Q: An arginine stands out at this site, a positive charge beside a patch of valines, threonines and alanine. It belongs to a LuxR family transcriptional regulator from Solirubrobacterales, and the starting design is a 77-residue minibinder.

Target, possibly one domain of the protein: MLRAVDGTRTALPGGRLAALTPRELEVLRLVTKGDRTARIAQQLGITEPTVKRHLTNLYRRLDVTNRVQAATYYVQHAPAG

Starting binder: MSEFDEDMRRELSRLPGDNGERIFRRMRRLMRHLEPSDEAKRIALLLALQRAISNPDYTFEQFERDMRAAGFSPDDD

Here is the predicted structure of the unmutated complex.
């Protein structure tokens, strides 16, 4: 496991988004589109409790506390890809 | 009111004066009428929300300018 434990984040646009798992990023994208938990669960083929668990985890990884903070973080820090 | 709307109102309430309430009401109306496929306008709304959260000097008048630049018409809500 390589670590940039010296705190350098200069080469990774998108900040803390790089720390998200692929599933967490999918959930965050759907939150940003305005989808509620039930719709996200339906679209991803998973349960609502599982979506809520992904939300809790991604809030921690992004250092945010709610959907608005997560969505606004995403649009400000998401690169074009 | 959805959980997103409650969170939005809470974040916007930190703005001084009545800017937060005015922005909240307009943004909620714009989001309610936004077509699901119109990602560019949803992104513009979220960027304006981000500016309001991070800049206590952000005003309702600036919000209106940002929305017009993004292609929203004030008369179409």
């Amino acid at each position: 496991m390589l670590r940039a434990v010296d705190g350098t984040r200069t080469a990774l646009p998108g900040g803390r988004l790089a720390a998200l798992t692929p599933r967490e990023l999918e959930v965050l994208r759907l939150v940003t589109k305005g989808d509620r938990t039930a719709r996200i669960a339906q679209q991803l083929g998973i349960t609502e409790p599982t979506v809520k668990r992904h939300l809790t985890n991604l809030y921690r990884r992004l250092d945010v506390t709610n959907r608005v903070q997560a969505a606004t973080y995403y649009v400000q820090h998401a690169p074009a890809g | 009111m959805s959980e997103f709307d409650e969170d939005m109102r809470r974040e916007l309430s930190r703005l001084p004066g009545d800017n937060g309430e005015r922005i909240f009401r307009r943004m909620r109306r714009l989001m309610r009428h936004l077509e699901p496929s119109d990602e560019a306008k949803r992104i513009a709304l979220l960027l304006a929300l981000q500016r309001a959260i991070s800049n206590p000097d952000y005003t309702f008048e600036q919000f209106e300018r940002d929305m017009r630049a993004a292609g929203f018409s004030p008369d179409d809500d």

How do they meet?

A: The structures and effects on binding are all computed, so they are plausible estimates rather than measurements. In binder helix 1, Glu3 forms a salt bridge with that arginine, target Arg67, while Phe4 lies against it and Asp7 hydrogen-bonds to its backbone. Binder helix 3 sets Leu46, Leu47 and Leu49 on the neighboring patch. Each trial mutates the parent, meaning the best binder design so far.

Q: What does F4I+E11H+Q50N do?

A: It gives a far poorer predicted binder, with no reliable placement on the target. In the parent, Phe4 covers target Arg67 and Val68, Glu11 hydrogen-bonds to target Asn66 and Gln69, and Gln50 to target Gln76. No single mutation can be blamed.

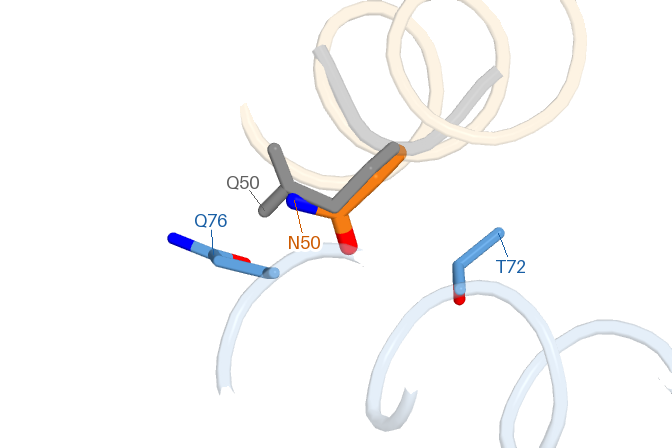
Q50N near target Thr72 and Gln76, overlaid on the parent's pose, with the old side chain gray, the new one orange and target residues blue. Here and below, any dashes link polar atoms that lie close in one sampled model; the discussion ignores those that don't recur across predictions.

Q: And E3D, which keeps the charge?

A: It is predicted to be severely damaging. Binder Glu3 pairs with target Arg67, whereas the variant has no dependable pose. Aspartate is one methylene shorter, so reach probably matters as well as charge.

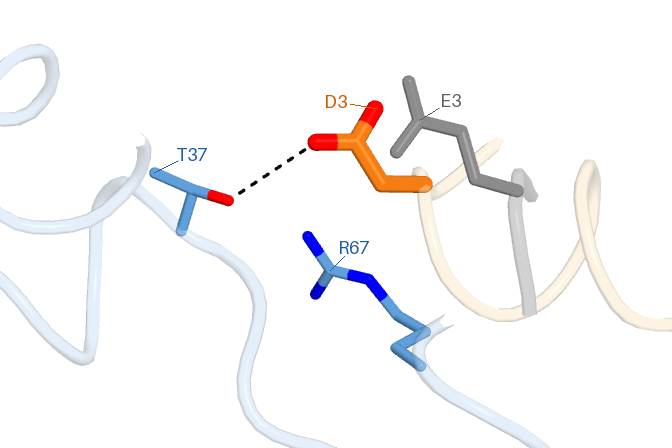
E3D beside target Thr37 and Arg67.

Q: How about D7H+R10Y+Q50L?

A: This is a much poorer predicted binder, and its docking is uncertain. Binder Arg10 has no steady partner, but Asp7 bonds to the backbone of target Arg67 and Gln50 to target Gln76. Replacing those polar groups may be the cost, though the effects cannot be separated.

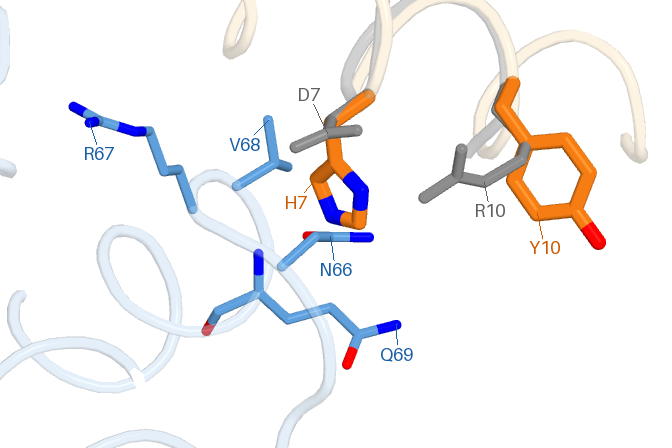
D7H+R10Y overlaid on the parent's pose, near target Asn66, Arg67, Val68 and Gln69.

Q: What about D7N alone?

A: The mutation is predicted to be highly damaging, leaving no trustworthy pose. Binder Asp7 nestles against target Asn66 and Val68 while bonding to the Arg67 backbone. Asparagine is nearly the same size, which suggests that the charged carboxylate, a stronger hydrogen-bond acceptor, is what counts.

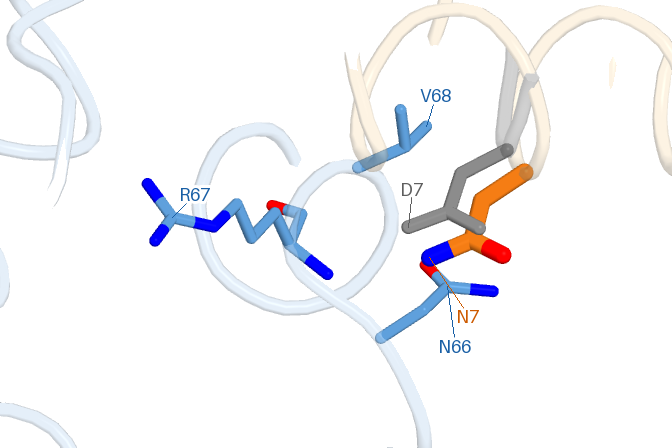
D7N overlaid on the parent's pose, near target Asn66, Arg67 and Val68.

Q: How does E11M fare?

A: It makes a poorer predicted binder. Methionine still rests on target Gln69 but loses glutamate's hydrogen bonds to Asn66 and Gln69. These two amides seem to want a partner that can accept their hydrogens.

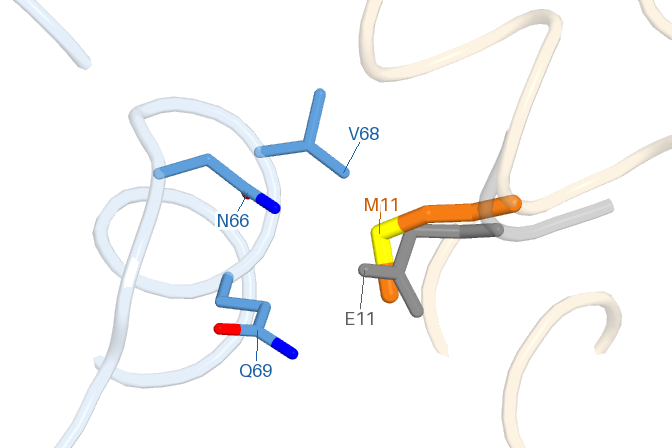
E11M with target Asn66, Val68 and Gln69.

Q: F4Y adds a hydroxyl. What follows?

A: The addition is predicted to be damaging. The ring stays against target Arg67 and Val68, but binder Asp7 loses its bond to the Arg67 backbone. Accommodating the hydroxyl may nudge helix 1 out of position.

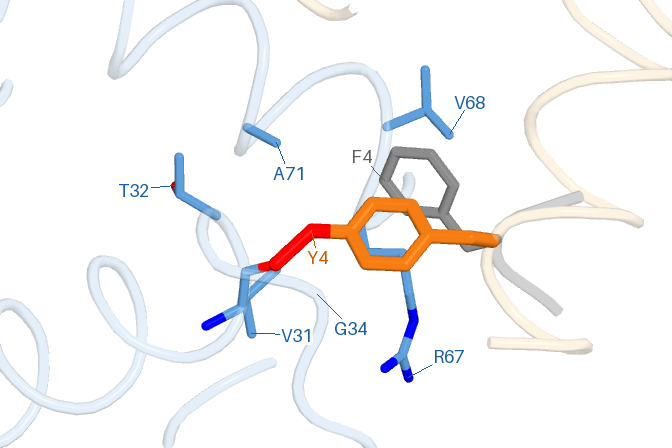
F4Y among target Val31, Thr32, Gly34, Arg67, Val68 and Ala71.

Q: And R42W, in helix 3?

A: The result is a poorer predicted binder. Tryptophan leans on target Lys33 as arginine does, but without the hydrogen bond to its backbone. Either that loss or the bulky, rigid ring could be responsible.

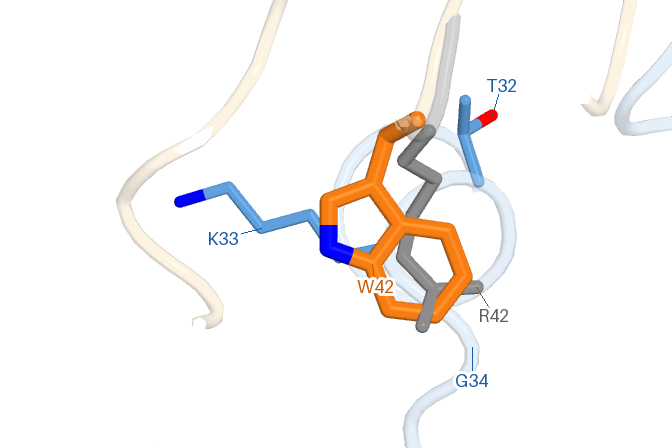
R42W beside target Thr32, Lys33 and Gly34.

Q: What comes of F4V+L46E+Q50E?

A: Together they are predicted to be very damaging, and no convincing complex forms. Binder Leu46 normally sits on target Thr32, Ala71 and Val75, where burying a charge is probably costly. However, the Phe4 ring and Gln50 amide also leave the binder, so the cause is unresolved.

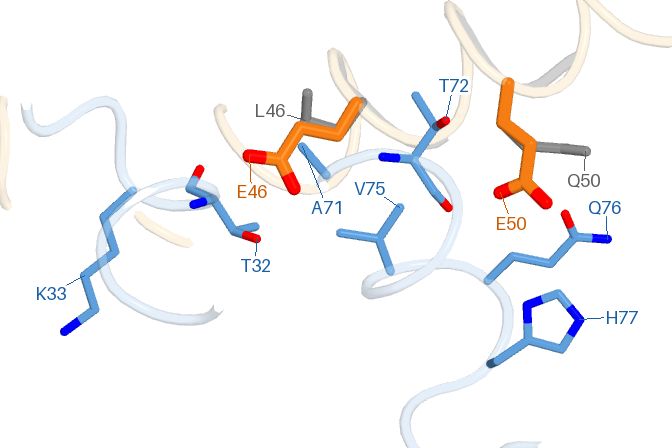
L46E+Q50E overlaid on the parent's pose, near target Thr32, Ala71, Thr72, Val75 and Gln76.

Q: What about M31R, in helix 2?

A: This is a better predicted binder and becomes the parent. Methionine has no steady target contact, and arginine only grazes target Gly34, while binder Arg42 loses its bond to the backbone of target Lys33. That bond appears dispensable, but the contacts do not explain the gain.

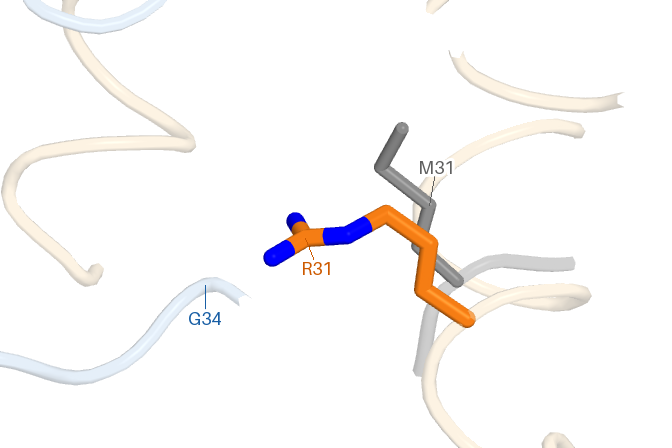
M31R near target Gly34.

Q: How does L47F compare?

A: It is predicted to be tolerated, with no real change, and is not kept. Both side chains lie against target Val75, so either hydrophobic shape seems to serve.

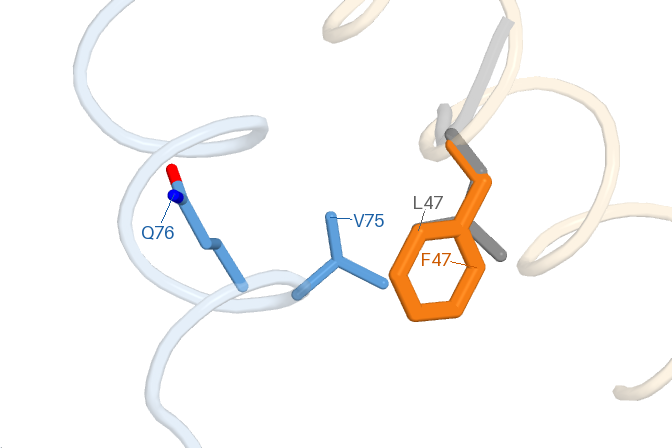
L47F beside target Val75 and Gln76.

Q: And E3P+E11I+L46T?

A: That variant is a far poorer predicted binder and cannot be placed with confidence. In this parent, Glu3 hydrogen-bonds to target Thr37 besides pairing with Arg67, Glu11 bonds to target Asn66 and Gln69, and Leu46 covers target Thr32 and Val75. Losing either carboxylate or shrinking the leucine could contribute.

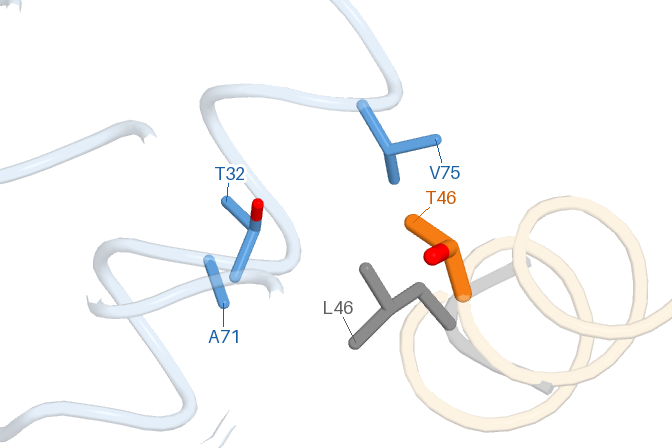
L46T overlaid on the parent's pose, near target Thr32, Ala71 and Val75.

Q: What happens with M1V+E3L+R42H?

A: The combination is predicted to be strongly damaging. Binder Leu3 still touches target Arg67, but the salt bridge and the bonds to target Thr37 vanish. Binder Val1 gives up a faint contact with target Arg36, and His42 stays on target Lys33. Elsewhere, binder Glu11 stops packing against target Gln69, and new contacts, including a salt bridge from binder Glu39 to target Lys33, do not compensate. E3L is the likeliest cause, though it is not isolated.

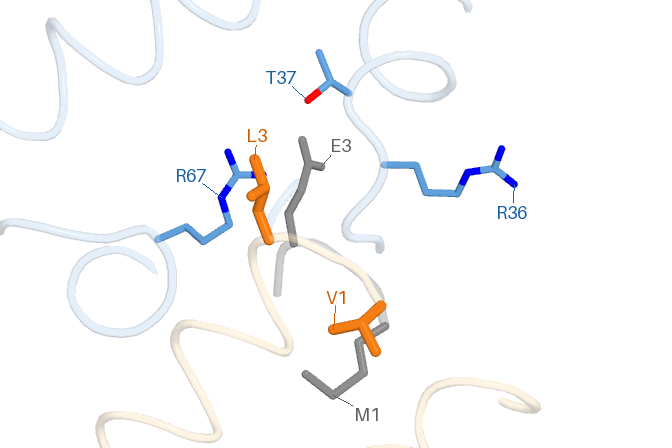
M1V+E3L with target Arg36, Thr37 and Arg67.

Q: What does reversing a charge with E11K do?

A: It yields a much poorer predicted binder. The binder docks differently, with Lys11 bonding to the backbone of target Gln76 instead of to Asn66 and Gln69. Lysine's charged tip cannot accept hydrogen bonds, which may unsettle the original arrangement.

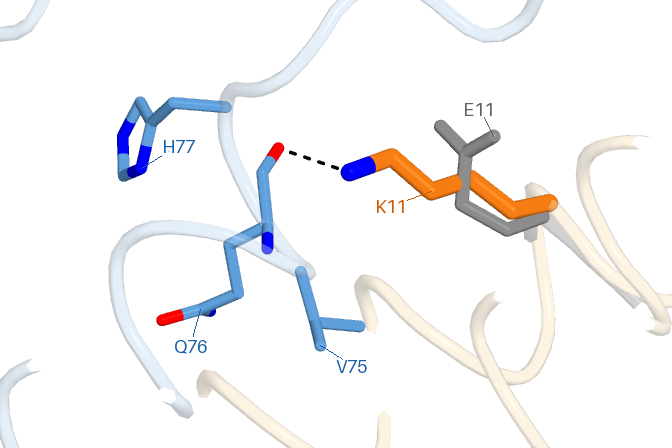
E11K near target Val75, Gln76 and His77, with the parent overlaid on the variant's pose.

Q: And D57N, in a loop?

A: It is predicted to be tolerated, making little difference, and the parent stays. Neither side chain has a steady contact with the target.

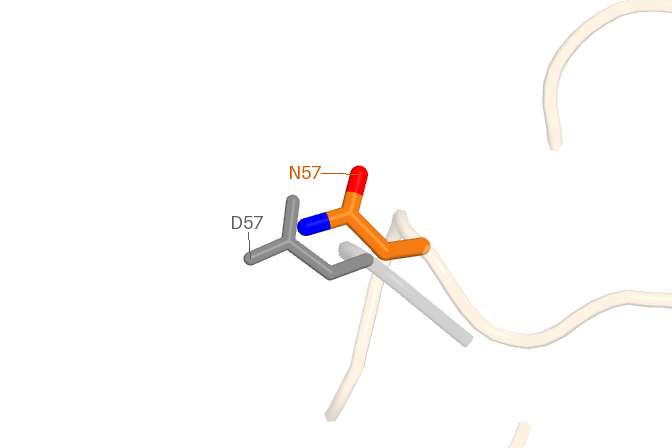
D57N, with no target residue close enough to draw.

Q: How about S2Q?

A: A poorer predicted binder results. Serine and glutamine both rest against target Arg36 from the binder's opening loop, so the contacts offer no clear reason.

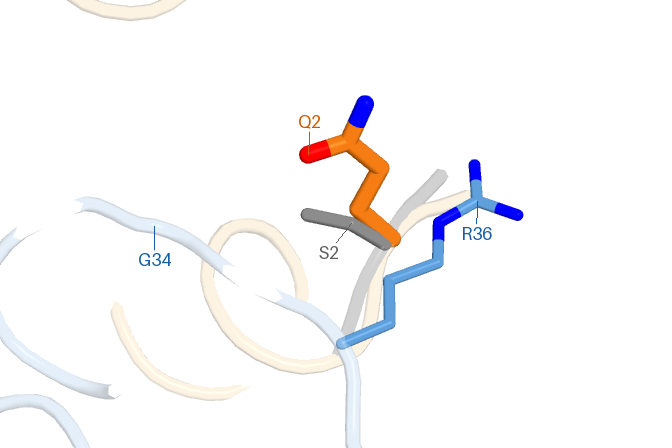
S2Q near target Gly34 and Arg36.

Q: What is the effect of D7S?

A: It is predicted to be severely damaging. Serine remains against target Asn66 and Val68 but misses the Arg67 backbone. Together with D7N, this suggests that being small and polar is not enough here.

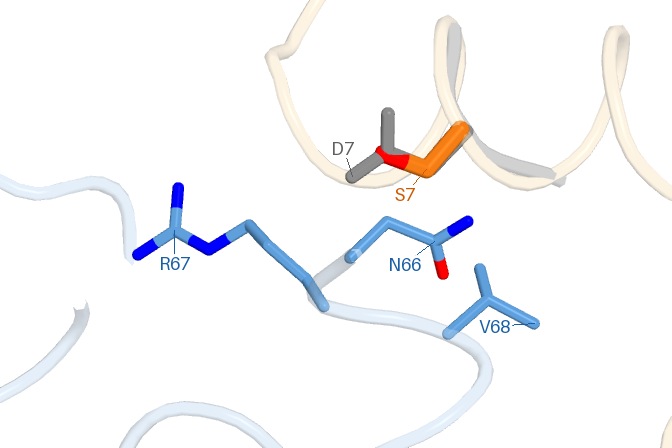
D7S with target Asn66, Arg67 and Val68.

Q: And D7E+R42W+L49F?

A: This is a far poorer predicted binder, lacking a reliable pose. Glutamate may be too long for the niche of binder Asp7, and phenylalanine may crowd target Val68 and Thr72, where binder Leu49 fits. R42W is unfavorable alone in the earlier parent, but each mutation's share here is unknown.

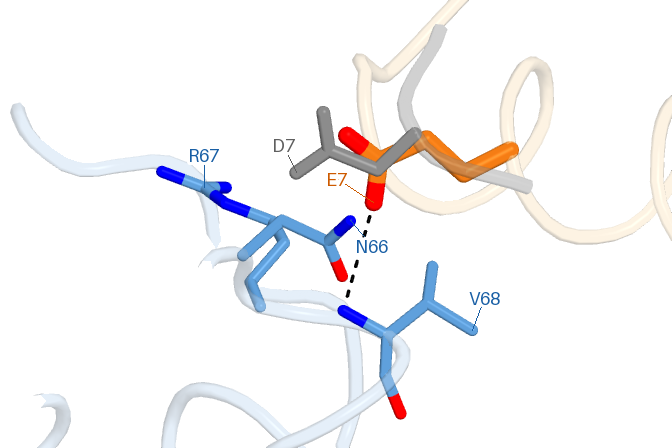
D7E beside target Asn66, Arg67 and Val68.

Q: What does H33R+A44R+D57N do?

A: The trio is predicted to be advantageous and is carried forward. None of these positions steadily touches the target before or after, but binder Arg31 gains a hydrogen bond to the backbone of target Thr32. The effect is presumably indirect. D57N alone changes little, which points toward the new arginines without isolating either.

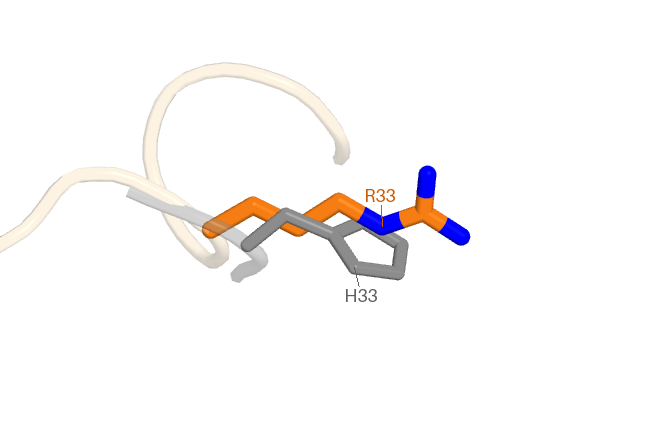
H33R, with no target residue close enough to draw.

Q: Which design is best overall?

A: The one carrying M31R+H33R+A44R+D57N, a far better predicted binder than the start, with a confidently modelled interface.

Its sequence: MSEFDEDMRRELSRLPGDNGERIFRRMRRLRRRLEPSDEAKRIRLLLALQRAISNPNYTFEQFERDMRAAGFSPDDD

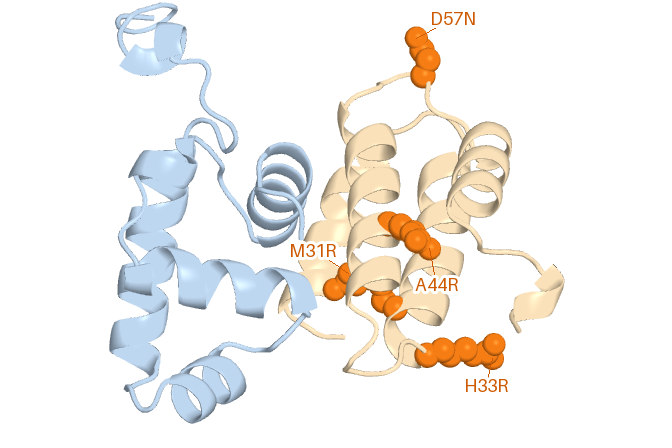
The whole final complex, with the target pale blue, the binder pale orange and side chains that differ from the start as orange spheres.

Q: So what does this target want from a binder?

A: The predictions favor three carboxylates along binder helix 1: glutamate at 3 for target Arg67 and Thr37, aspartate at 7 for the Arg67 backbone, and glutamate at 11 for target Asn66 and Gln69. Phenylalanine suits position 4, against target Arg67 and Val68.

On helix 3, the favored design lays Ile43, Leu46, Leu47, Leu49 and Ile53 over target Thr32, Val68, Ala71, Thr72 and Val75, and position 47 also accepts phenylalanine. Around this hydrophobic patch, binder Gln50 bonds to target Gln76, binder Arg42 rests on target Lys33, and binder Arg31 reaches the backbone of target Thr32.

The predictions disfavor shortening, neutralizing or reversing the helix 1 acids where tested, as well as tyrosine at 4, glutamine at 2 and tryptophan at 42. Warnings about positions 46, 49 and 50 rest only on combined mutations. The predicted gains come from keeping the central contacts and changing positions outside them.